Mutating a nanobody against the Gnk2-homologous domain of CRK46

The target is a Gnk2-homologous domain of cysteine-rich receptor-like protein kinase 46 (CRK46) from Arabidopsis thaliana.

Target sequence: IDVLGYICNNGTVSNEEAYRRSYQINLDAIRGDMRHVKFGTHEHGDPPERMYVLSQCVSDLSSDECSLCWSRATDLLSQCFPATGGWFHLDGCFVRADNYSF

Starting nanobody, numbered sequentially along the chain: QLQLVESGGGLVQPGGSLRLSCEASGFTFDYSNEGWYRQAPGKQRELVAFIEDDGRTAYADSVKGRFTISRDNAKNTVYLQMNSLRPEDTAIYYCAKFVFYYRGGPRKLYYYWGKGTPVTVSS

This is the structural model for those sequences.
């Protein structure tokens, strides 16, 4: 699955370990939605490092194709941390995290 | 239906400049990331430059300092200014528009690609 483009934000969080935990909580919260409706949003944490996550697959992917794309995309996005967030467009899916609501 | 049309390609000598345009026509969304990609014969497609919905930009290392991406939202057009062109920049250049969810919008992800515009830099 090809990476079509990405950004890691320039800003960083002070508590990377807590931010990574918030990331996993967000991903766990939307995992079912990603399998069923291929779209998920969630938020977790306390300001100023409350994390907001968005994930989507293109509508014509199967649930298995979406799950594979999402797993790779979320793994790649995790490599941006301690950045405040970023996004990845893969061939079939999009993931984004930021420390503000978008 | 959304269509992307590239223009501005052609033949140029090393050291020259070209400006590519990518005009979106039809229905468009305001929330998208847009980019330029290129593919030389026998090579894989590679990202050249992209511009985020919020205006942040990024570039492939091979073009940093020589190429500039910009966007005119009023004209639904994305530009790639290519300066100091080299023979290795020879490729078909494609623009792409990646439309993602925003609050109040559709929950679907859309990827659109242009048909490409050839650029040849002859030594």
């Amino acid at each position: 699955i090809d990476v079509l483009g990405y950004i890691c934000n320039n800003g960083t969080v002070s508590n990377e370990e807590a931010y990574r935990r918030s990331y996993q909580i967000n991903l766990d919260a939307i995992r079912g939605d990603m399998r069923h409706v291929k779209f998920g949003t969630h938020e977790h944490g306390d300001p100023p490092e409350r994390m907001y996550v968005l994930s989507q697959c293109v509508s014509d992917l199967s649930s298995d194709e979406c799950s594979l794309c999402w797993s790779r995309a979320t793994d790649l996005l995790s490599q941006c941390f301690p950045a405040t967030g970023g996004w990845f467009h893969l061939d079939g899916c999009f993931v984004r995290a930021d420390n503000y609501s978008f | 239906q959304l269509q992307l049309v590239e223009s501005g390609g052609g033949l140029v000598q090393p050291g020259g400049s070209l400006r590519l345009s990518c005009e979106a026509s039809g229905f468009t969304f305001d929330y998208s990331n847009e980019g330029w990609y290129r593919q030389a014969p026998g090579k894989q497609r590679e990202l050249v430059a992209f511009i985020e919905d919020d205006g942040r930009t990024a570039y492939a290392d091979s073009v940093k300092g020589r190429f500039t991406i910009s966007r005119d939202n009023a004209k639904n057009t994305v530009y790639l200014q290519m300066n100091s062109l080299r023979p290795e920049d020879t490729a078909i250049y494609y623009c792409a528009k990646f439309v993602f969810y925003y609050r109040g919008g559709p929950r679907k992800l859309y990827y659109y690609w242009g048909k490409g515009t050839p650029v040849t830099v002859s030594s």

All structures and binding changes described here are computed predictions, not measurements.

The first candidate, Y111F, is predicted to impair binding severely relative to the starting design. In the binder's CDR3, Y111 rests against target L4 and hydrogen bonds to target H89 and the backbone of L90 and C93. Phenylalanine keeps the ring but lacks the hydroxyl, and the mutant cannot be placed on the target with confidence. The hydroxyl therefore seems to anchor the loop. The starting design remains the running best.

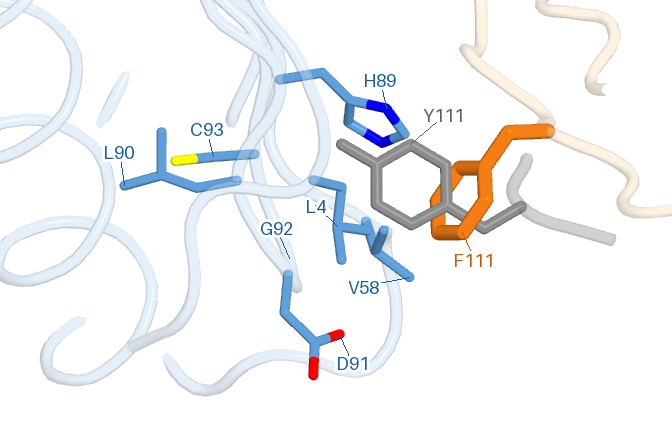
Y111F is shown near target L4, H89, L90 and C93, with the old side chain gray, the new one orange and target residues blue. The close-ups each come from a single predicted structure, whose polar contacts are dashed; the discussion ignores those that don't recur across predictions.

After R107I, the predicted affinity is far lower. The binder's R107, also in CDR3, lies against target F39 and makes a backbone hydrogen bond to target Q56. With isoleucine, no reliable binding mode emerges. A short, branched hydrocarbon may be a poor substitute for a long, flexible side chain with a charged tip.

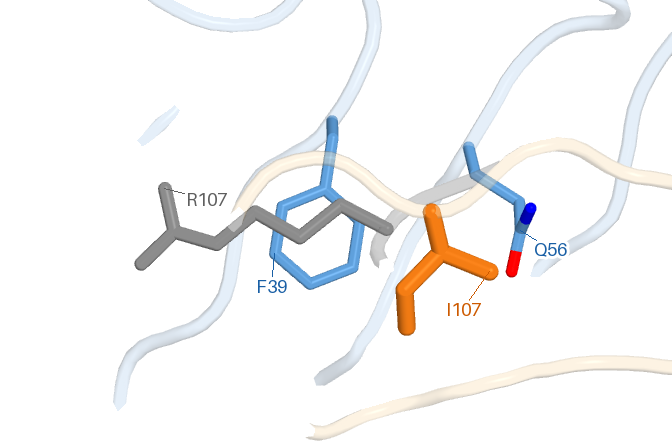
R107I is shown with target F39 and Q56.

The binder bearing F98N falls far short of the running best in predicted binding. Its original CDR3 phenylalanine contacts L4 and H89 on the target's strands. Asparagine is smaller and polar, so it probably leaves that surface poorly covered, although the modelled complex is too uncertain to show this.

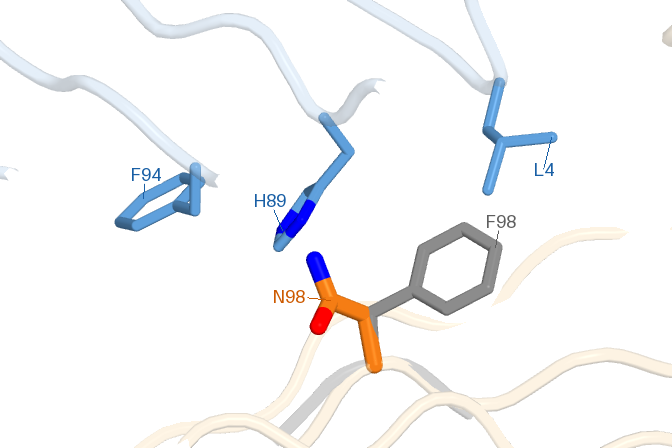
F98N is laid onto the earlier design's pose beside target L4, H89 and F94.

Against the running best, L109W is predicted to be much weaker. In CDR3, the binder's L109 nestles among target Q56, C57, V58, C93 and F94. The tryptophan variant has no convincing fit, which suggests that a site this closely surrounded cannot take a bulky double ring.

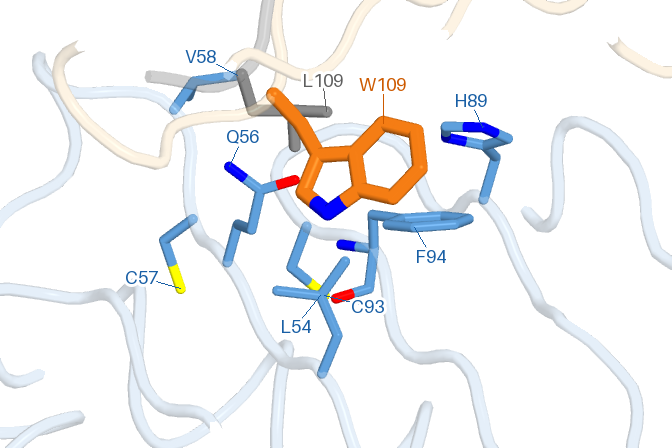
L109W is laid onto the earlier design's pose among target Q56, C57, V58, C93 and F94.

Y111M, compared with the running best, is predicted to reduce affinity sharply. Methionine could offer target L4 a nonpolar surface, but cannot reproduce tyrosine's hydrogen bonds to target H89, L90 and C93, and the binder's placement becomes uncertain. Taken with Y111F, this implies that hydrophobic bulk alone is insufficient here.

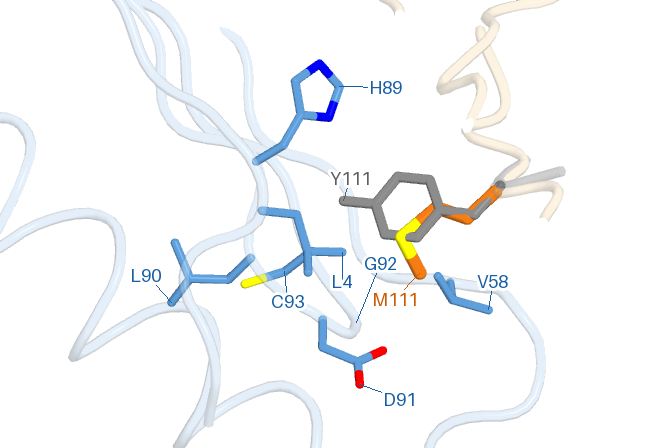
Y111M is shown with target L4, H89, L90 and C93.

R103K merits a look because it is predicted to improve binding. The binder's R103, in CDR3, only grazes target S101 and F102, and lysine makes no consistent contact at all. The contacts do not explain the gain. R103K is carried forward in the running best.

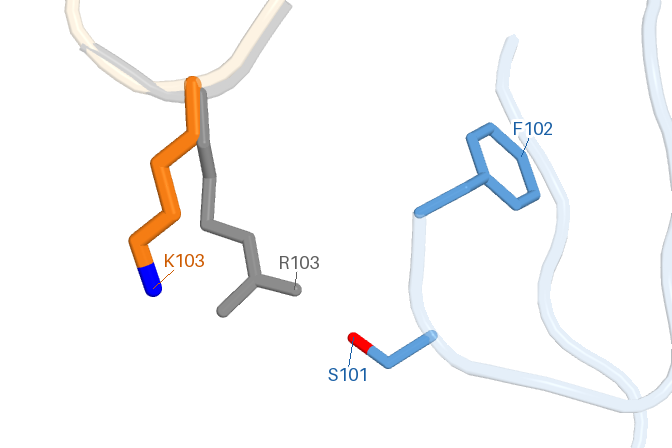
R103K is shown with target S101 and F102.

After F98Q, the computed affinity is much lower. Glutamine reaches farther than the asparagine tried earlier, yet it too yields no dependable complex. Both results suggest that target L4 and H89 are better served by a broad, nonpolar ring than by an amide.

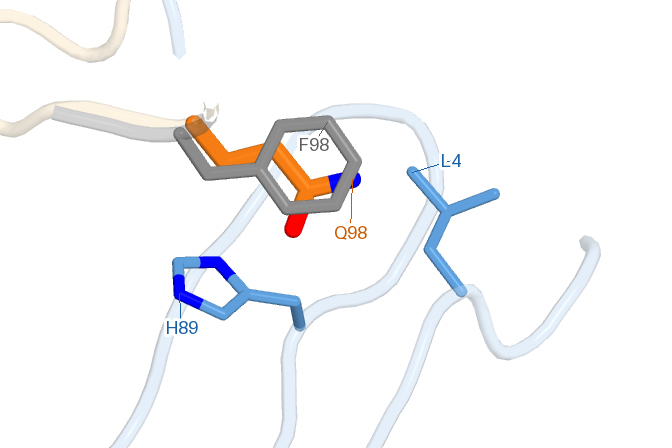
F98Q is laid onto the earlier design's pose beside target L4 and H89.

The binder bearing R56S is predicted to underperform the running best by a wide margin. From CDR2, R56 hydrogen bonds to N9 in a target loop. With serine, the binding mode is unresolved. Serine can form hydrogen bonds, but is probably too short to span this gap.

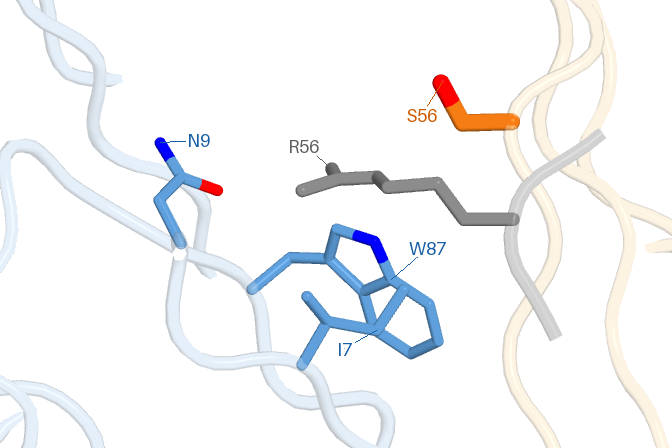
R56S is shown with target I7, N9 and W87.

Set beside the running best, R107Q gives weaker predicted binding. Glutamine retains the contact with target F39 and shows a backbone hydrogen bond to target Q56, which arginine lacks in the current running best. These contacts do not account for the decline; the loss of positive charge is one possible cause.

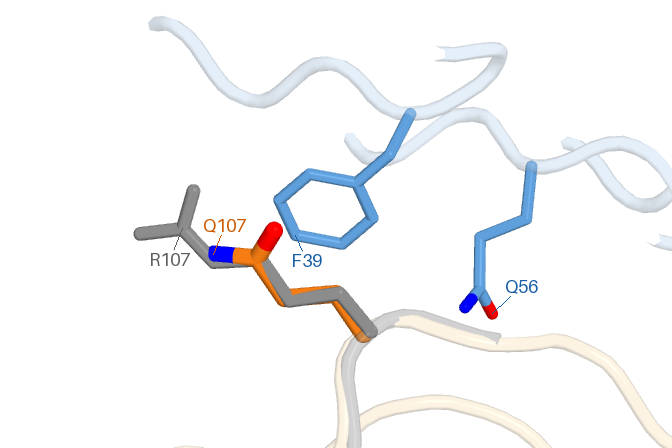
R107Q is shown with target F39 and Q56.

E52L, compared with the running best, is predicted to enhance affinity. The binder's E52, in CDR2, sits against target I7 and W87 and hydrogen bonds to the latter. Leucine gives up that bond but touches both residues. Nearby, binder F50 leaves target W87 and gains target G5, binder A58 meets target I7, and binder F100 reaches target W87. This largely nonpolar patch plausibly prefers leucine to a carboxylate, which is costly to remove from water. E52L joins R103K in the running best.

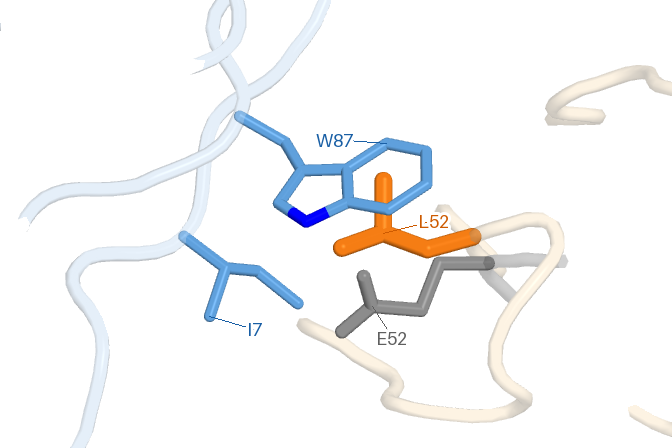
E52L is shown with target I7 and W87.

R107M is of interest because it greatly impairs modelled binding. Methionine keeps target F39 and adds target L54, while binder F50 gains target I7. However, binder R56 slips off target I7, binder F100 leaves target W87, and binder Y101 loses its backbone hydrogen bond to target Q56. Extra nonpolar contact at one site appears to come at the expense of the wider fit.

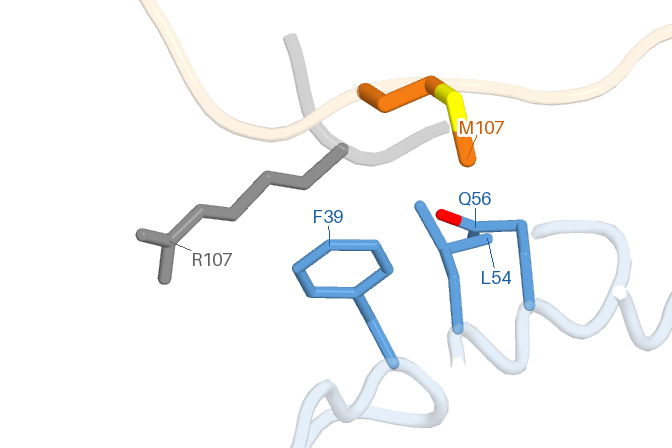
R107M is shown with target F39, L54 and Q56.

After N33D, the expected affinity is lower. The binder's N33, in CDR1, touches target W87 and H89 and hydrogen bonds to H89, and aspartate does the same. The differences lie elsewhere: binder Y111 gains contact with target L90 but loses its hydrogen bond to target H89, and binder F50 parts from target G5. A negative charge beside the histidine may disturb its other interactions.

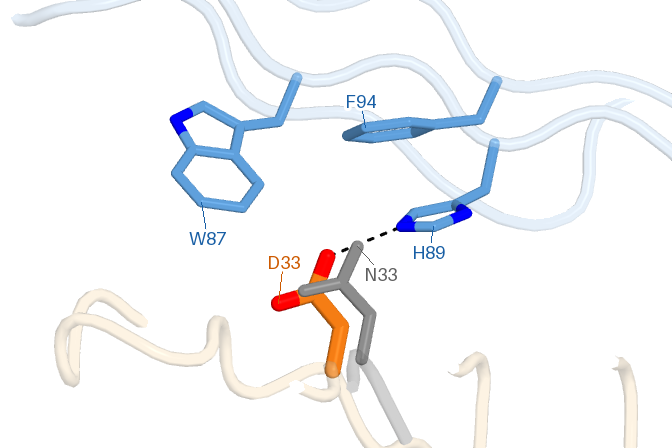
N33D is shown with target W87, H89 and F94.

The binder bearing R56K does far worse than the running best in predicted binding. Lysine preserves the positive charge and the hydrogen bond to target N9, but not the contact arginine now makes with target I7. Binder F50 also loses target G5, and binder Y111 its hydrogen bond to target H89. Together with R56S, this points to a need for arginine's reach and flat guanidinium group.

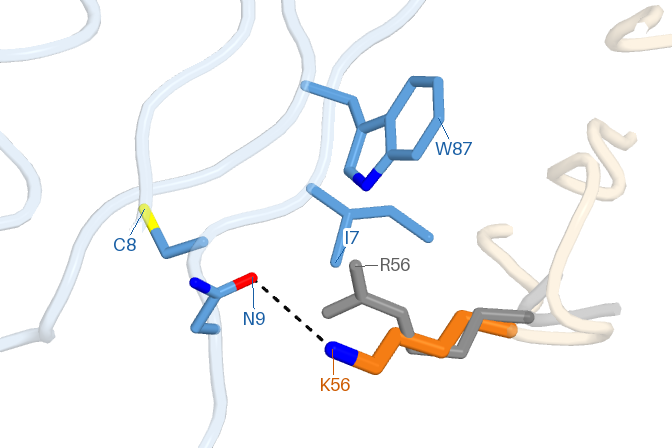
R56K is shown with target I7, C8, N9 and W87.

Y102W and the running best are about equivalent in predicted affinity. The binder's Y102, in CDR3, contacts target L54 and F102 and hydrogen bonds to target R96. Tryptophan retains only the contact with target F102. Either the lost interactions contribute little or the larger ring compensates for them. The mutation is not carried forward.

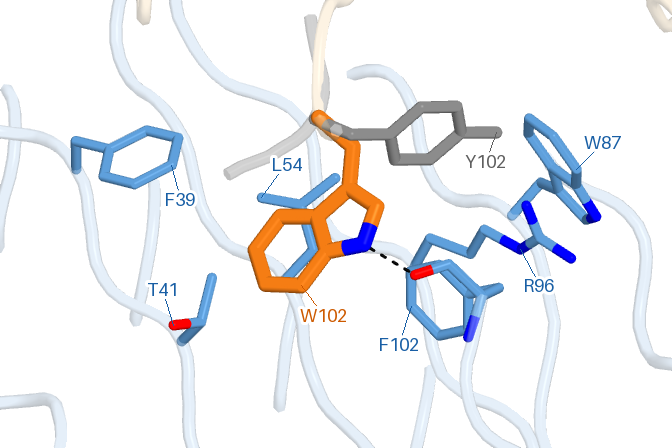
Y102W is shown with target L54, R96 and F102.

R107Y, compared with the running best, is predicted to reduce affinity. Tyrosine makes a backbone hydrogen bond to target Q56 but gives up target F39, and binder Y111 loses its hydrogen bond to target H89. At position 107, glutamine and tyrosine cost less than isoleucine and methionine. A polar tip may thus partly replace arginine's, though these candidates come from different backgrounds.

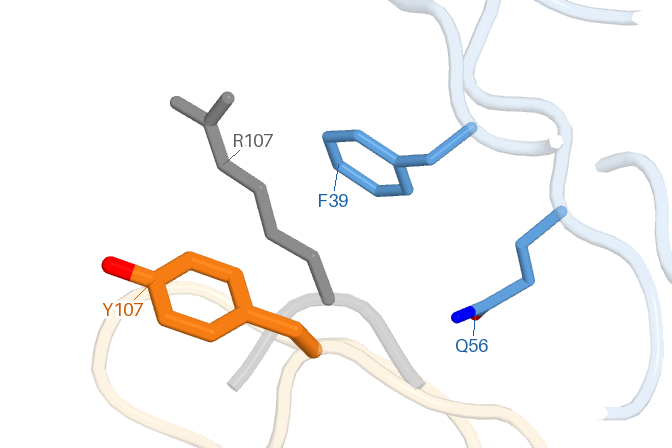
R107Y is shown with target F39 and Q56.

L109I deserves attention because it is predicted to impair binding. Isoleucine keeps target C57, V58 and C93 but no longer reaches target Q56 or F94. Binder R56 also loses contact with target I7, and binder Y111 with target G92. Since leucine and isoleucine are isomers, shape seems to matter here in addition to the size limit suggested by L109W.

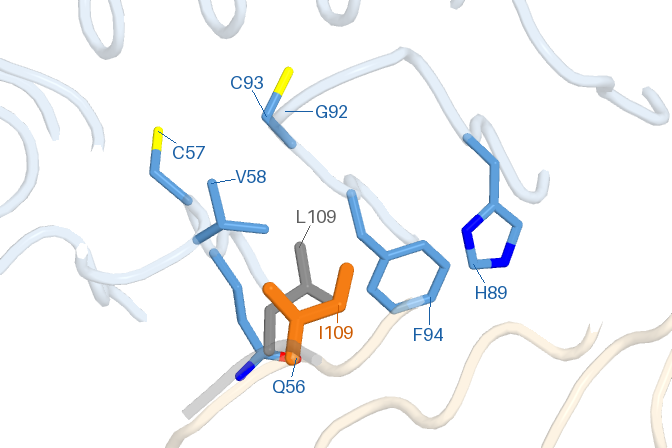
L109I is shown with target Q56, C57, V58, C93 and F94.

After N33F, the modelled affinity is far lower. Phenylalanine still touches target H89, but loses the hydrogen bond to it and the contact with target W87. Binder F50 shifts from target H89 to target Y6 and I7. With N33D, this suggests that the site favors a small, neutral side chain able to hydrogen bond.

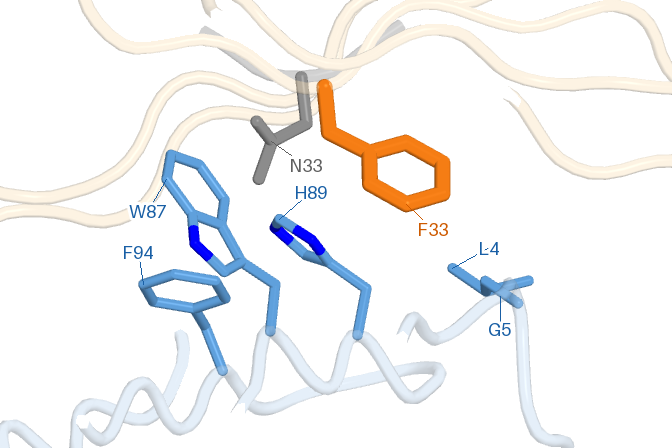
N33F is shown with target W87, H89 and F94.

The binder bearing K108D is predicted to outperform the running best. In CDR3, K108 only brushes target Q56, whereas D108 makes a backbone hydrogen bond to it. Binder R107 regains its own backbone hydrogen bond to Q56, and R45 in the binder's framework forms a salt bridge with target D91. Reversing the charge next to R107 may ease repulsion within the loop and let it settle against the target. K108D is carried forward.

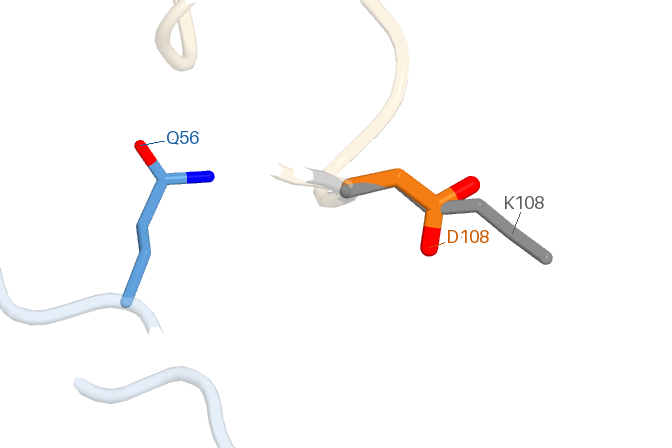
K108D is shown with target Q56.

Against this running best, Y101L is predicted to be much weaker. The binder's Y101, in CDR3, lies against target F39 and L54 and makes a backbone hydrogen bond to target Q56. Leucine holds no lasting contact with the target. The salt bridge from binder R45 to target D91 also disappears, as do the contacts of binder F50 with target G5 and binder R56 with target I7. The tyrosine probably helps to seat the whole binder.

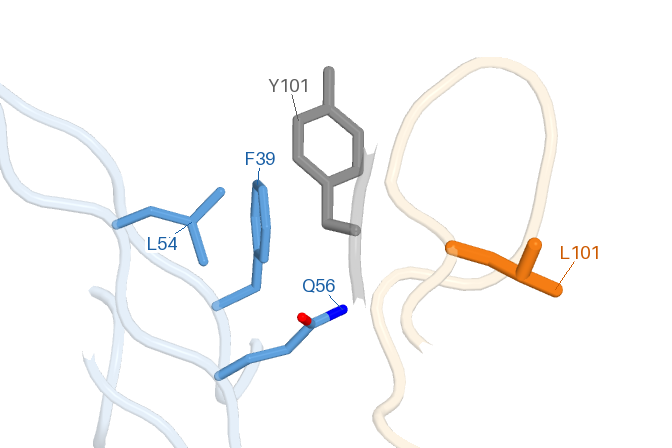
Y101L is shown with target F39, L54 and Q56.

The best design of the series is E52L/R103K/K108D. Its predicted binding is far better than that of the starting design, and its interface is modelled with confidence.

Its sequence: QLQLVESGGGLVQPGGSLRLSCEASGFTFDYSNEGWYRQAPGKQRELVAFILDDGRTAYADSVKGRFTISRDNAKNTVYLQMNSLRPEDTAIYYCAKFVFYYKGGPRDLYYYWGKGTPVTVSS

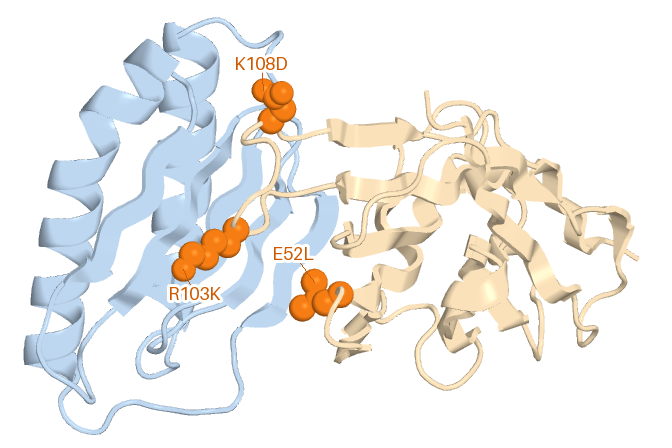
The whole final complex is shown with the target pale blue, the binder pale orange and the side chains of E52L/R103K/K108D as orange spheres.

The predictions favor a binder that covers the target's strands with closely fitting nonpolar side chains and secures them with hydrogen bonds, mostly from CDR3. They favor tyrosine at binder position 111, for its bonds to target H89 and the neighboring backbone; phenylalanine at 98, over target L4 and H89; tyrosine at 101, against target F39 and L54; and leucine at 109, between target Q56 and F94. Arginine is preferred at binder position 107, beside target F39, and aspartate over lysine at 108, beside target Q56. Binder position 102 tolerates tryptophan, and lysine is favored over arginine at 103 without an evident contact to explain it.

Outside CDR3, the predictions favor a small, neutral amide at binder position 33 for target H89, leucine over glutamate at 52 for target I7 and W87, and arginine at 56 for target I7 and N9. The binder's framework adds Y37 and W113 against target L4, and R45 opposite target D91, although no candidate tests these positions. The changes to avoid in the binder, by these predictions, are removing the hydroxyl at 111, putting an amide at 98 or leucine at 101, enlarging or rebranching 109, adding bulk or negative charge at 33, and replacing the arginine at 56 or 107. Even mutations that look conservative, such as Y111F, R56K and L109I, are expected to cost affinity on this surface.